Target, a DUF6471 domain-containing protein from Alphaproteobacteria: MPEAMIAQRSLPPKPEARKDNPINAQFEDKAKALLRYAMVQKGVGVEELAARLNEMGVQISAGGLANKISRGGFSSAFLLQCMEAMGINLAPLPR

Starting binder, an 86-residue minibinder: SFTREILEDFLDQMMEANRIIKEGGYDPSYLEEYREIVDMYDRYQQLFKEYLKEYPESELLELLIKFIQPNMDELQNLIDTIEANQ

The predicted pose of the binder on its target:
Amino acid sequence: MPEAMIAQRSLPPKPEARKDNPINAQFEDKAKALLRYAMVQKGVGVEELAARLNEMGVQISAGGLANKISRGGFSSAFLLQCMEAMGINLAPLPR
Amino acid sequence: SFTREILEDFLDQMMEANRIIKEGGYDPSYLEEYREIVDMYDRYQQLFKEYLKEYPESELLELLIKFIQPNMDELQNLIDTIEANQ
Repeated sequence: MPEAMIAQRSLPPKPEARKDNPINAQFEDKAKALLRYAMVQKGVGVEELAARLNEMGVQISAGGLANKISRGGFSSAFLLQCMEAMGINLAPLPR
Repeated sequence: SFTREILEDFLDQMMEANRIIKEGGYDPSYLEEYREIVDMYDRYQQLFKEYLKEYPESELLELLIKFIQPNMDELQNLIDTIEANQ
């Protein structure tokens, strides 16, 4: 049980590295949230997205894609490849 | 005009913003940086709204605008929480 969450009402003077900080849970994974949001909007799951990426010449397994999404921090180029694979209109960006 | 470079700059700043928020948490010394991040989100959202007028068919621009709003709102709530406890 993360006891530190109960103690957060006392305003600490200096932040420490706090792995159980509730702010991390709230704001964590924002970079990957955009990709996941797009996947929900288009109804495209990880297996289908991986298949479409391979059709575009991006070699990745469904498991590899799932890991890459879960870790976050992927490049904007990769994000745009995923959006293109999902059929998202990228105007005015070139293909 | 809206370019890949503008999108990449935004995404880089969004990722850096997330790192800063995770680092600072509820520390009041981060309030000024948090306010700058809210301003960055607002400026990009307005910029993307202007581009959407020129490219109303753009699903990417609409998605970016919609995605920014809850991120900006959540950070403003964090700021308000920290300020309420000062």

The site spans a largely hydrophobic helical surface of the target, including Leu34, Tyr37, Leu79, Leu80 and Met83, and the loop from Ile88 to Leu93. The starting binder meets it with its first and third helices and adjoining loops. All structures and outcomes here are computed rather than measured, so real binding may differ. Each variant is compared with the parent, the best design up to that point.

What happens with E57I and F67E?

Prediction: The pair is harmful. In the binder's third helix, Phe67 packs on target Ala33 and Leu34, while Glu67 finds no steady contact. In the preceding loop, Ile57 gives up target Ala91 and only grazes Pro92, and the binder shifts. A charge probably suits that greasy patch less than a ring does, though either swap could be responsible.

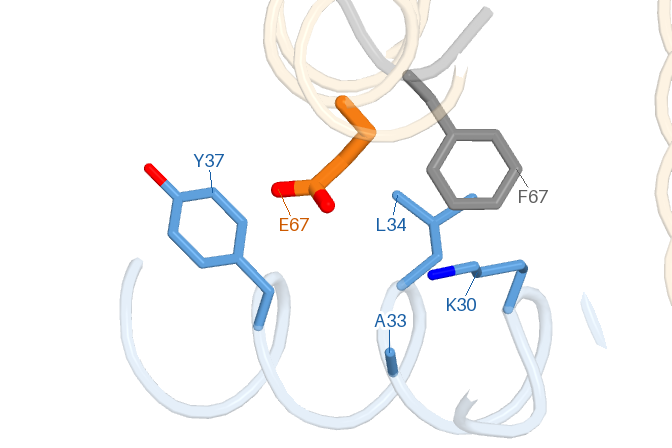
F67E, with the old side chain in gray, the new one in orange and target Lys30, Ala33, Leu34 and Tyr37 in blue. Here and below, any dashes link polar atoms that lie close in one sampled model; the text follows the consensus of the predictions, so the two can differ.

How does the binder respond to E8Y and N85F?

Prediction: These swaps are harmless, with no clear gain. In the first helix, Tyr8 loses the hydrogen bond that Glu8 makes to target Ser76, but lies against both Ser76 and Leu80 in a shifted pose. Extra packing may offset the lost bond. Binder position 85 has no steady target contact either way.

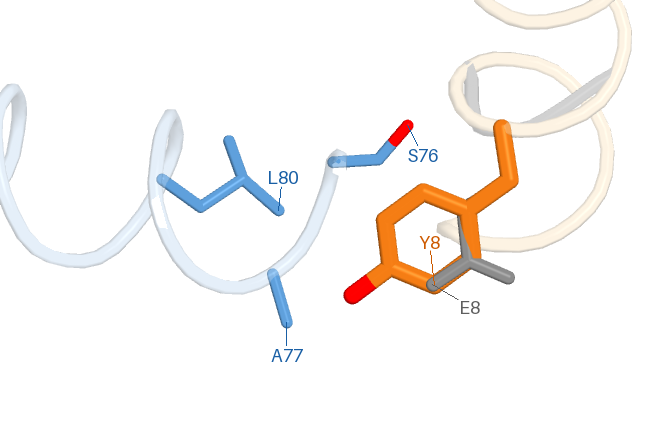
E8Y near target Ser76, Ala77 and Leu80, with the old binder laid onto the new pose.

What does Y44N do?

Prediction: It makes little difference. Position 44, in the binder's second helix, holds no steady contact with the target as tyrosine or asparagine. The pose does shift, and the hydrogen bond to target Ser76 passes from binder Glu8 to Asp12.

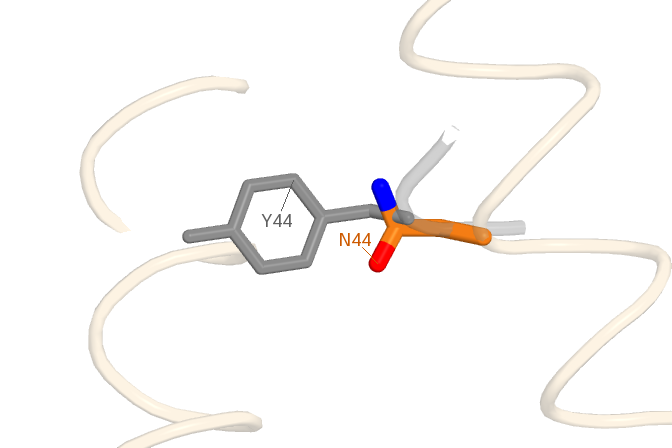
Y44N, with no target residue close enough to be drawn.

What follows from L63I with K66Y, both in the third helix?

Prediction: The variant comes out about level with the parent. Binder Leu63 packs on target Leu34, Tyr37 and Ala38, whereas Ile63 settles against Tyr37 and Ile88 as the pose adjusts. A similar hydrophobic side chain apparently serves here. Binder Tyr66, like the lysine it replaces, only brushes target Tyr37.

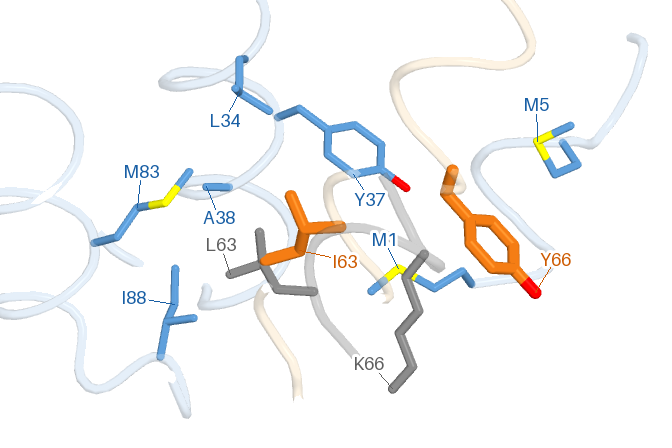
L63I and K66Y, with target residues including Leu34, Tyr37, Ala38 and Ile88.

How do L11F, Y26L, Y55L and F67Y fare together?

Prediction: The combination is harmful, and no reliable bound arrangement emerges. In the parent, binder Leu11 rests on target Ser76 and Leu79, Tyr55 on Pro92, and Phe67 on Ala33 and Leu34, while Tyr26 has no steady partner. Three packing positions change shape at once, so the culprit cannot be identified.

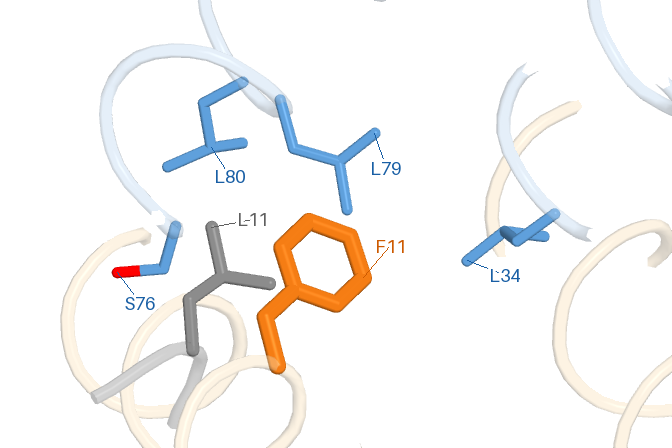
L11F beside target Leu34, Ser76, Leu79 and Leu80.

What is the effect of L7F?

Prediction: This swap is very helpful, and the variant becomes the parent. In the binder's first helix, Leu7 packs on target Leu80, while Phe7 covers both Leu79 and Leu80. The pose shifts, and farther along the helix binder Asn18 gains hydrogen bonds to the backbone of target Phe27 and Glu28. The larger ring probably fills the hydrophobic surface better and reseats the whole helix.

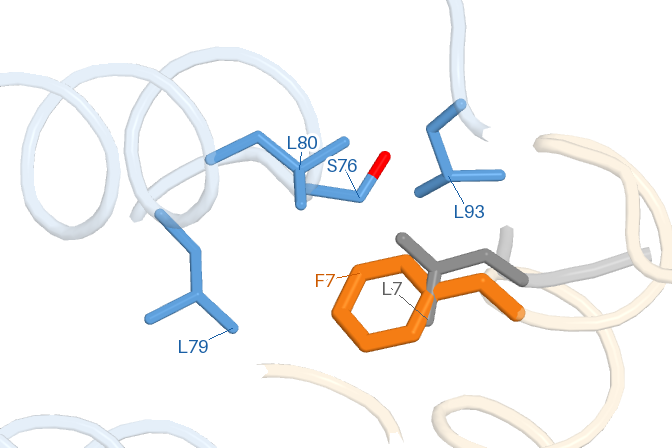
L7F among target Ser76, Leu79, Leu80 and Leu93.

What about E59N, near the start of the third helix?

Prediction: The swap is expected to be harmful. Binder Asn59 keeps the packing on target Ile88 and Asn89 and the hydrogen bonds to the Asn89 backbone, but loses the salt bridge from Glu59 to target Lys42. Binder Glu57 also loses a backbone hydrogen bond to Asn89. Removing a negative charge near the lysine may be the cost.

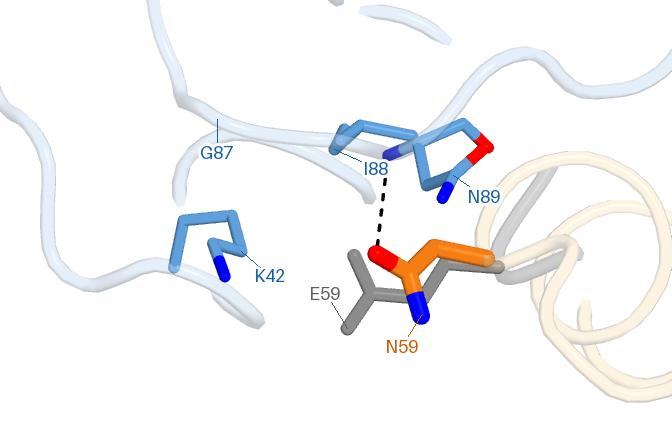
E59N with target Lys42, Gly87, Ile88 and Asn89.

What comes of M15T with E59D?

Prediction: Together they are helpful, and both are carried forward. In the first helix, Met15 has no steady target contact, but Thr15 packs on target Lys30 and hydrogen-bonds to its backbone. The pose shifts, bringing binder Phe7 onto target Leu34 and moving binder Leu11 from Ser76 and Leu79 to Ala31 and Leu34.

Binder Asp59 keeps the contacts with target Ile88 and Asn89 but, like Asn59, lacks the salt bridge, so that bridge is not essential. The retained charge may still count, or Thr15 may outweigh a loss.

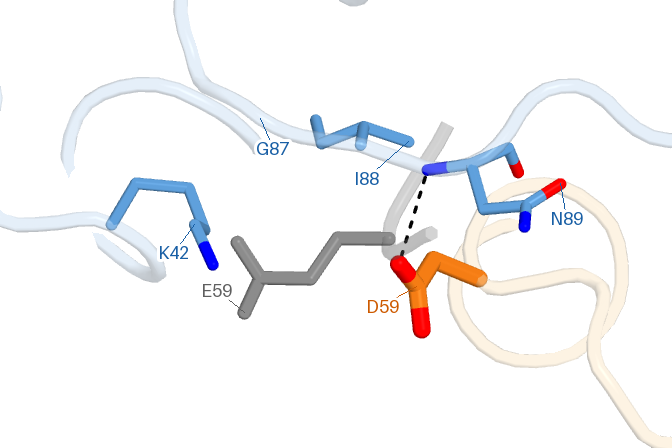
E59D with target Lys42, Gly87, Ile88 and Asn89.

How does the design take L63S and K66E?

Prediction: The pair is very harmful, leaving no dependable pose. In the parent, binder Leu63 sits against target Leu34, Tyr37, Ala38 and Gln41, while Lys66 hardly reaches Tyr37. The likelier cause is therefore the small, polar serine, which would leave uncovered a surface that leucine or isoleucine can cover. It is not tested alone, however.

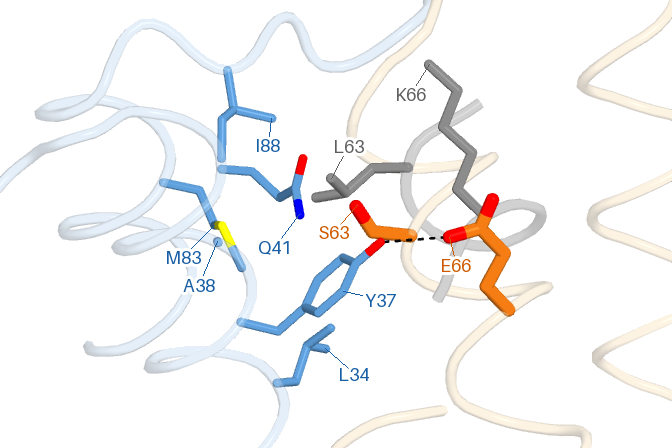
L63S and K66E, with target residues including Leu34, Tyr37, Ala38 and Gln41.

What happens with F7H and E8Q?

Prediction: Great harm results, and the binder cannot be placed with confidence. The parent's Phe7 is by now nestled among target Leu34, Leu79, Leu80 and Leu93, and its Glu8 hydrogen-bonds to Ser76. Histidine keeps a ring but brings polar nitrogens into a cluster of leucines. That is the more plausible problem, since an earlier variant tolerates tyrosine at binder position 8, though glutamine may contribute.

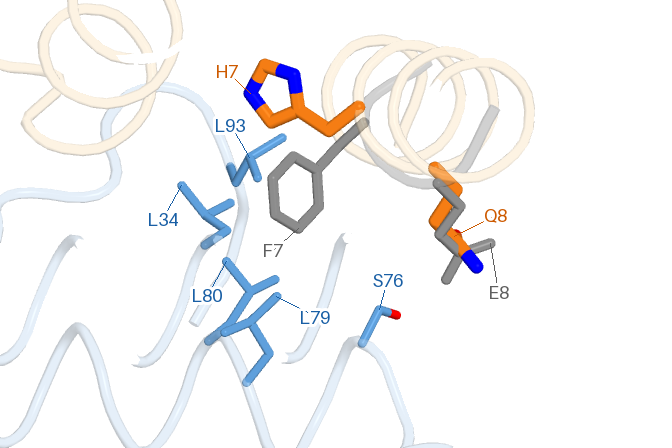
F7H and E8Q near target Leu34, Ser76, Leu79, Leu80 and Leu93, with the variant laid onto the earlier design's pose.

What do R4L, Y55H, K66D and P70I do as a set?

Prediction: The set is helpful, and all four swaps pass into the new parent. Binder Ile70 packs on target Tyr37, where Pro70 has no steady contact, and replacing proline may also steady the third helix. Binder His55 rests on target Pro92 as the tyrosine does. Leu4 and Asp66, like their predecessors, only skim the target, and binder Leu11 loses target Leu34. Ile70 offers the clearest explanation, but the credit cannot be assigned to one swap.

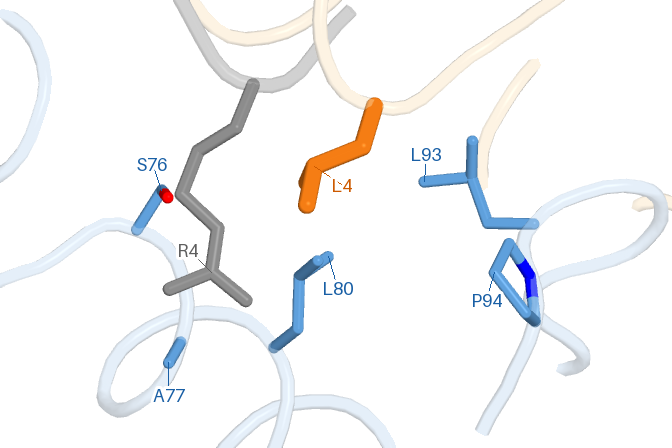
R4L near target Ser76, Ala77, Leu80, Leu93 and Pro94.

What is the outcome of E23D?

Prediction: It is harmless but brings no clear benefit. In the binder's first helix, Glu23 grazes target Lys14, while the shorter Asp23 hydrogen-bonds to target Asn24. A bond at the edge of the site, probably competing with water, may be worth little.

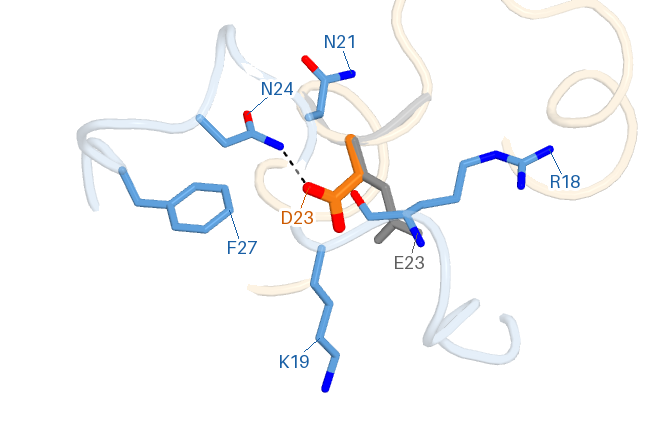
E23D near target Arg18, Lys19, Asn21, Asn24 and Phe27, with the old binder laid onto the new pose.

How does a variant with F2M, E57N, S58L and D59K fare?

Prediction: These swaps are very harmful together. Binder Met2 loses the packing of Phe2 on target Pro92 and Leu93. Leu58 packs on target Leu90 and Ala91 but lacks the serine's hydrogen bond to the Ala91 backbone. Lys59 loses the aspartate's hydrogen bonds to target Asn89 and puts a positive charge near target Lys42. Although binder Asn57 gains a backbone bond to Asn89, the pose shifts and binder Phe7, His55 and Leu60 all shed contacts. The hold on the target's loop seems to loosen in several places at once.

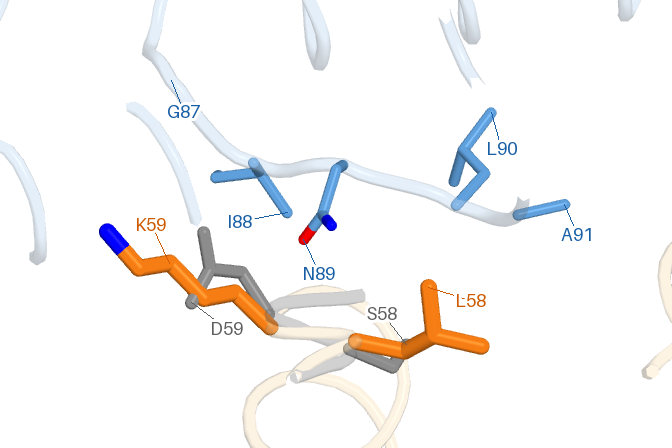
D59K and S58L along target Gly87 to Ala91, with the old binder laid onto the new pose.

What does S58N do on its own?

Prediction: This single swap is very harmful. In the loop before the binder's third helix, Ser58 packs on target Ala91 and hydrogen-bonds to its backbone. Asn58 does both with Leu90 as well as Ala91, which looks like a gain. However, binder Phe7 and Leu60 both lose target Leu93, and binder Glu57 loses Ala91. The larger side chain probably nudges the target's loop away from its hydrophobic partners.

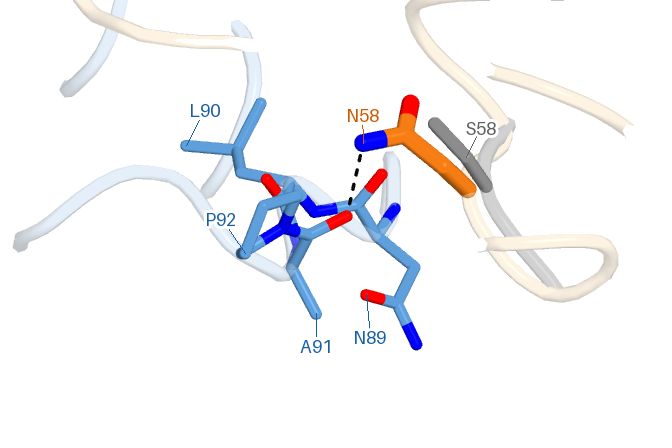
S58N beside target Asn89, Leu90, Ala91 and Pro92, with the old binder laid onto the new pose.

What follows from F2L with E57Q?

Prediction: The pair is harmless, leaving the design about where it stands. Binder Leu2 packs on target Pro92 and Leu93 just as phenylalanine does, and Gln57 keeps the glutamate's contact with target Ala91. Neither the ring nor the charge appears necessary.

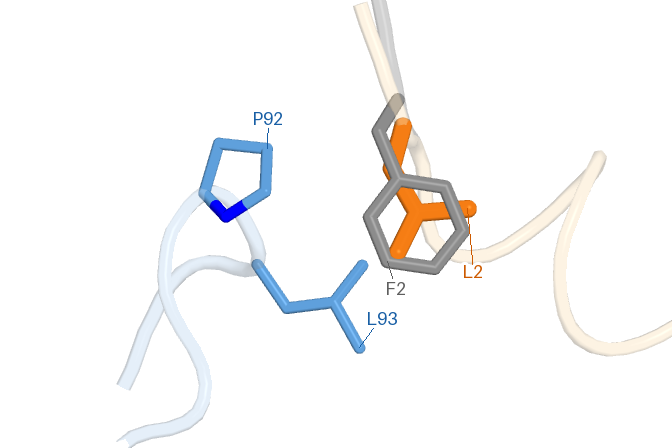
F2L beside target Pro92 and Leu93, with the old binder laid onto the new pose.

What comes of S58V and L78I?

Prediction: The two are very harmful in combination. Binder Val58 packs on target Leu90 and Ala91 but has no hydroxyl to bond to the Ala91 backbone. In the third helix, Ile78 gains a contact with target Ile23 that leucine lacks. The pose shifts, so that binder Phe2 and His55 lose target Pro92 and Phe7 loses Leu93.

Valine is the likelier cause. Every variant with a larger residue at binder position 58 parts Phe7 from target Leu93, even when the hydrogen bond survives, which suggests that space is tight.

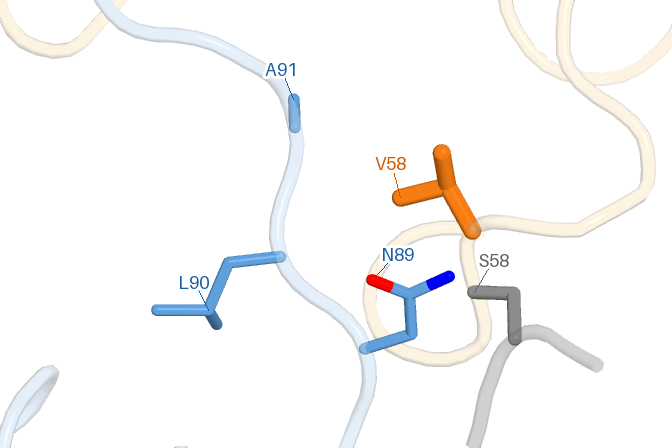
S58V beside target Asn89, Leu90 and Ala91.

How does F2L behave alone?

Prediction: The swap is harmless, and the parent stays. Binder Leu2 again keeps the packing on target Pro92 and Leu93, so a branched hydrophobic side chain seems sufficient. Elsewhere, binder Tyr30 gains a hydrogen bond to target Arg18, without evident benefit.

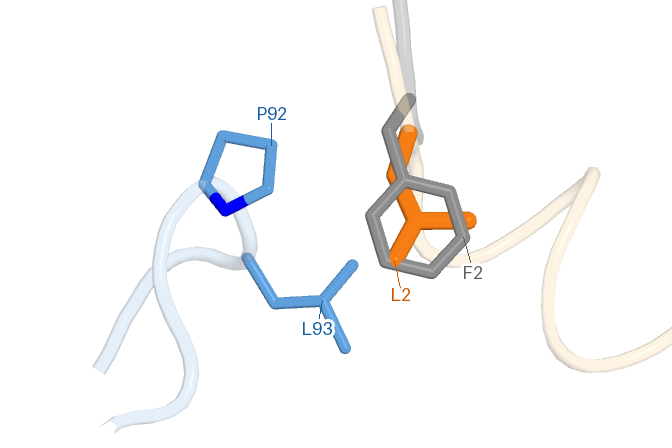
F2L next to target Pro92 and Leu93, with the old binder laid onto the new pose.

The best design overall carries R4L, L7F, M15T, Y55H, E59D, K66D and P70I. It is predicted to be far better than the starting binder, and its interface is modelled with confidence.

Final binder: SFTLEIFEDFLDQMTEANRIIKEGGYDPSYLEEYREIVDMYDRYQQLFKEYLKEHPESDLLELLIDFIQINMDELQNLIDTIEANQ

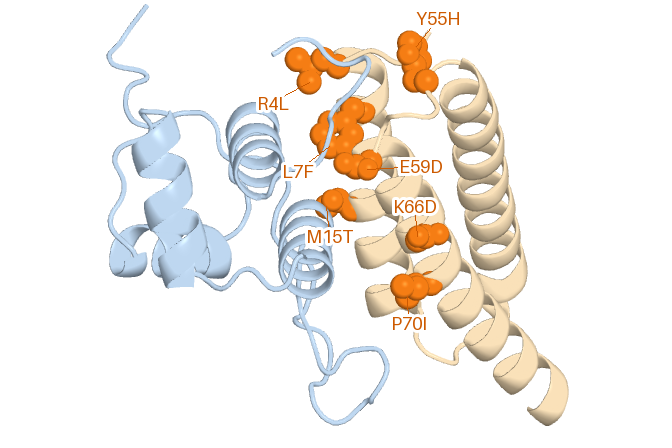
The whole final complex, with the target in pale blue, the binder in pale orange and the side chains that differ from the start as orange spheres.

The predictions favor a binder that covers this target's hydrophobic surface. Phenylalanine at binder position 7, among target Leu34, Leu79, Leu80 and Leu93, is the clearest single gain. Binder Leu60 packs on target Met83, Leu90 and Leu93, while Leu63, Phe67 and Ile70 line the target helix bearing Leu34 and Tyr37. Position 63 appears to accept isoleucine, and position 2 takes phenylalanine or leucine against target Pro92 and Leu93.

Around that core, the predictions favor compact residues that meet the target's backbone: binder Ser58 at Ala91, Asp59 and the backbone of Leu60 at Asn89, and Thr15 and Asn18 at Lys30 and Glu28. They argue against enlarging Ser58 and against asparagine or lysine at position 59. They also argue against polar side chains at positions 7, 63 and 67, though that evidence comes from paired swaps. Extra hydrogen bonds at the rim are expected to add little.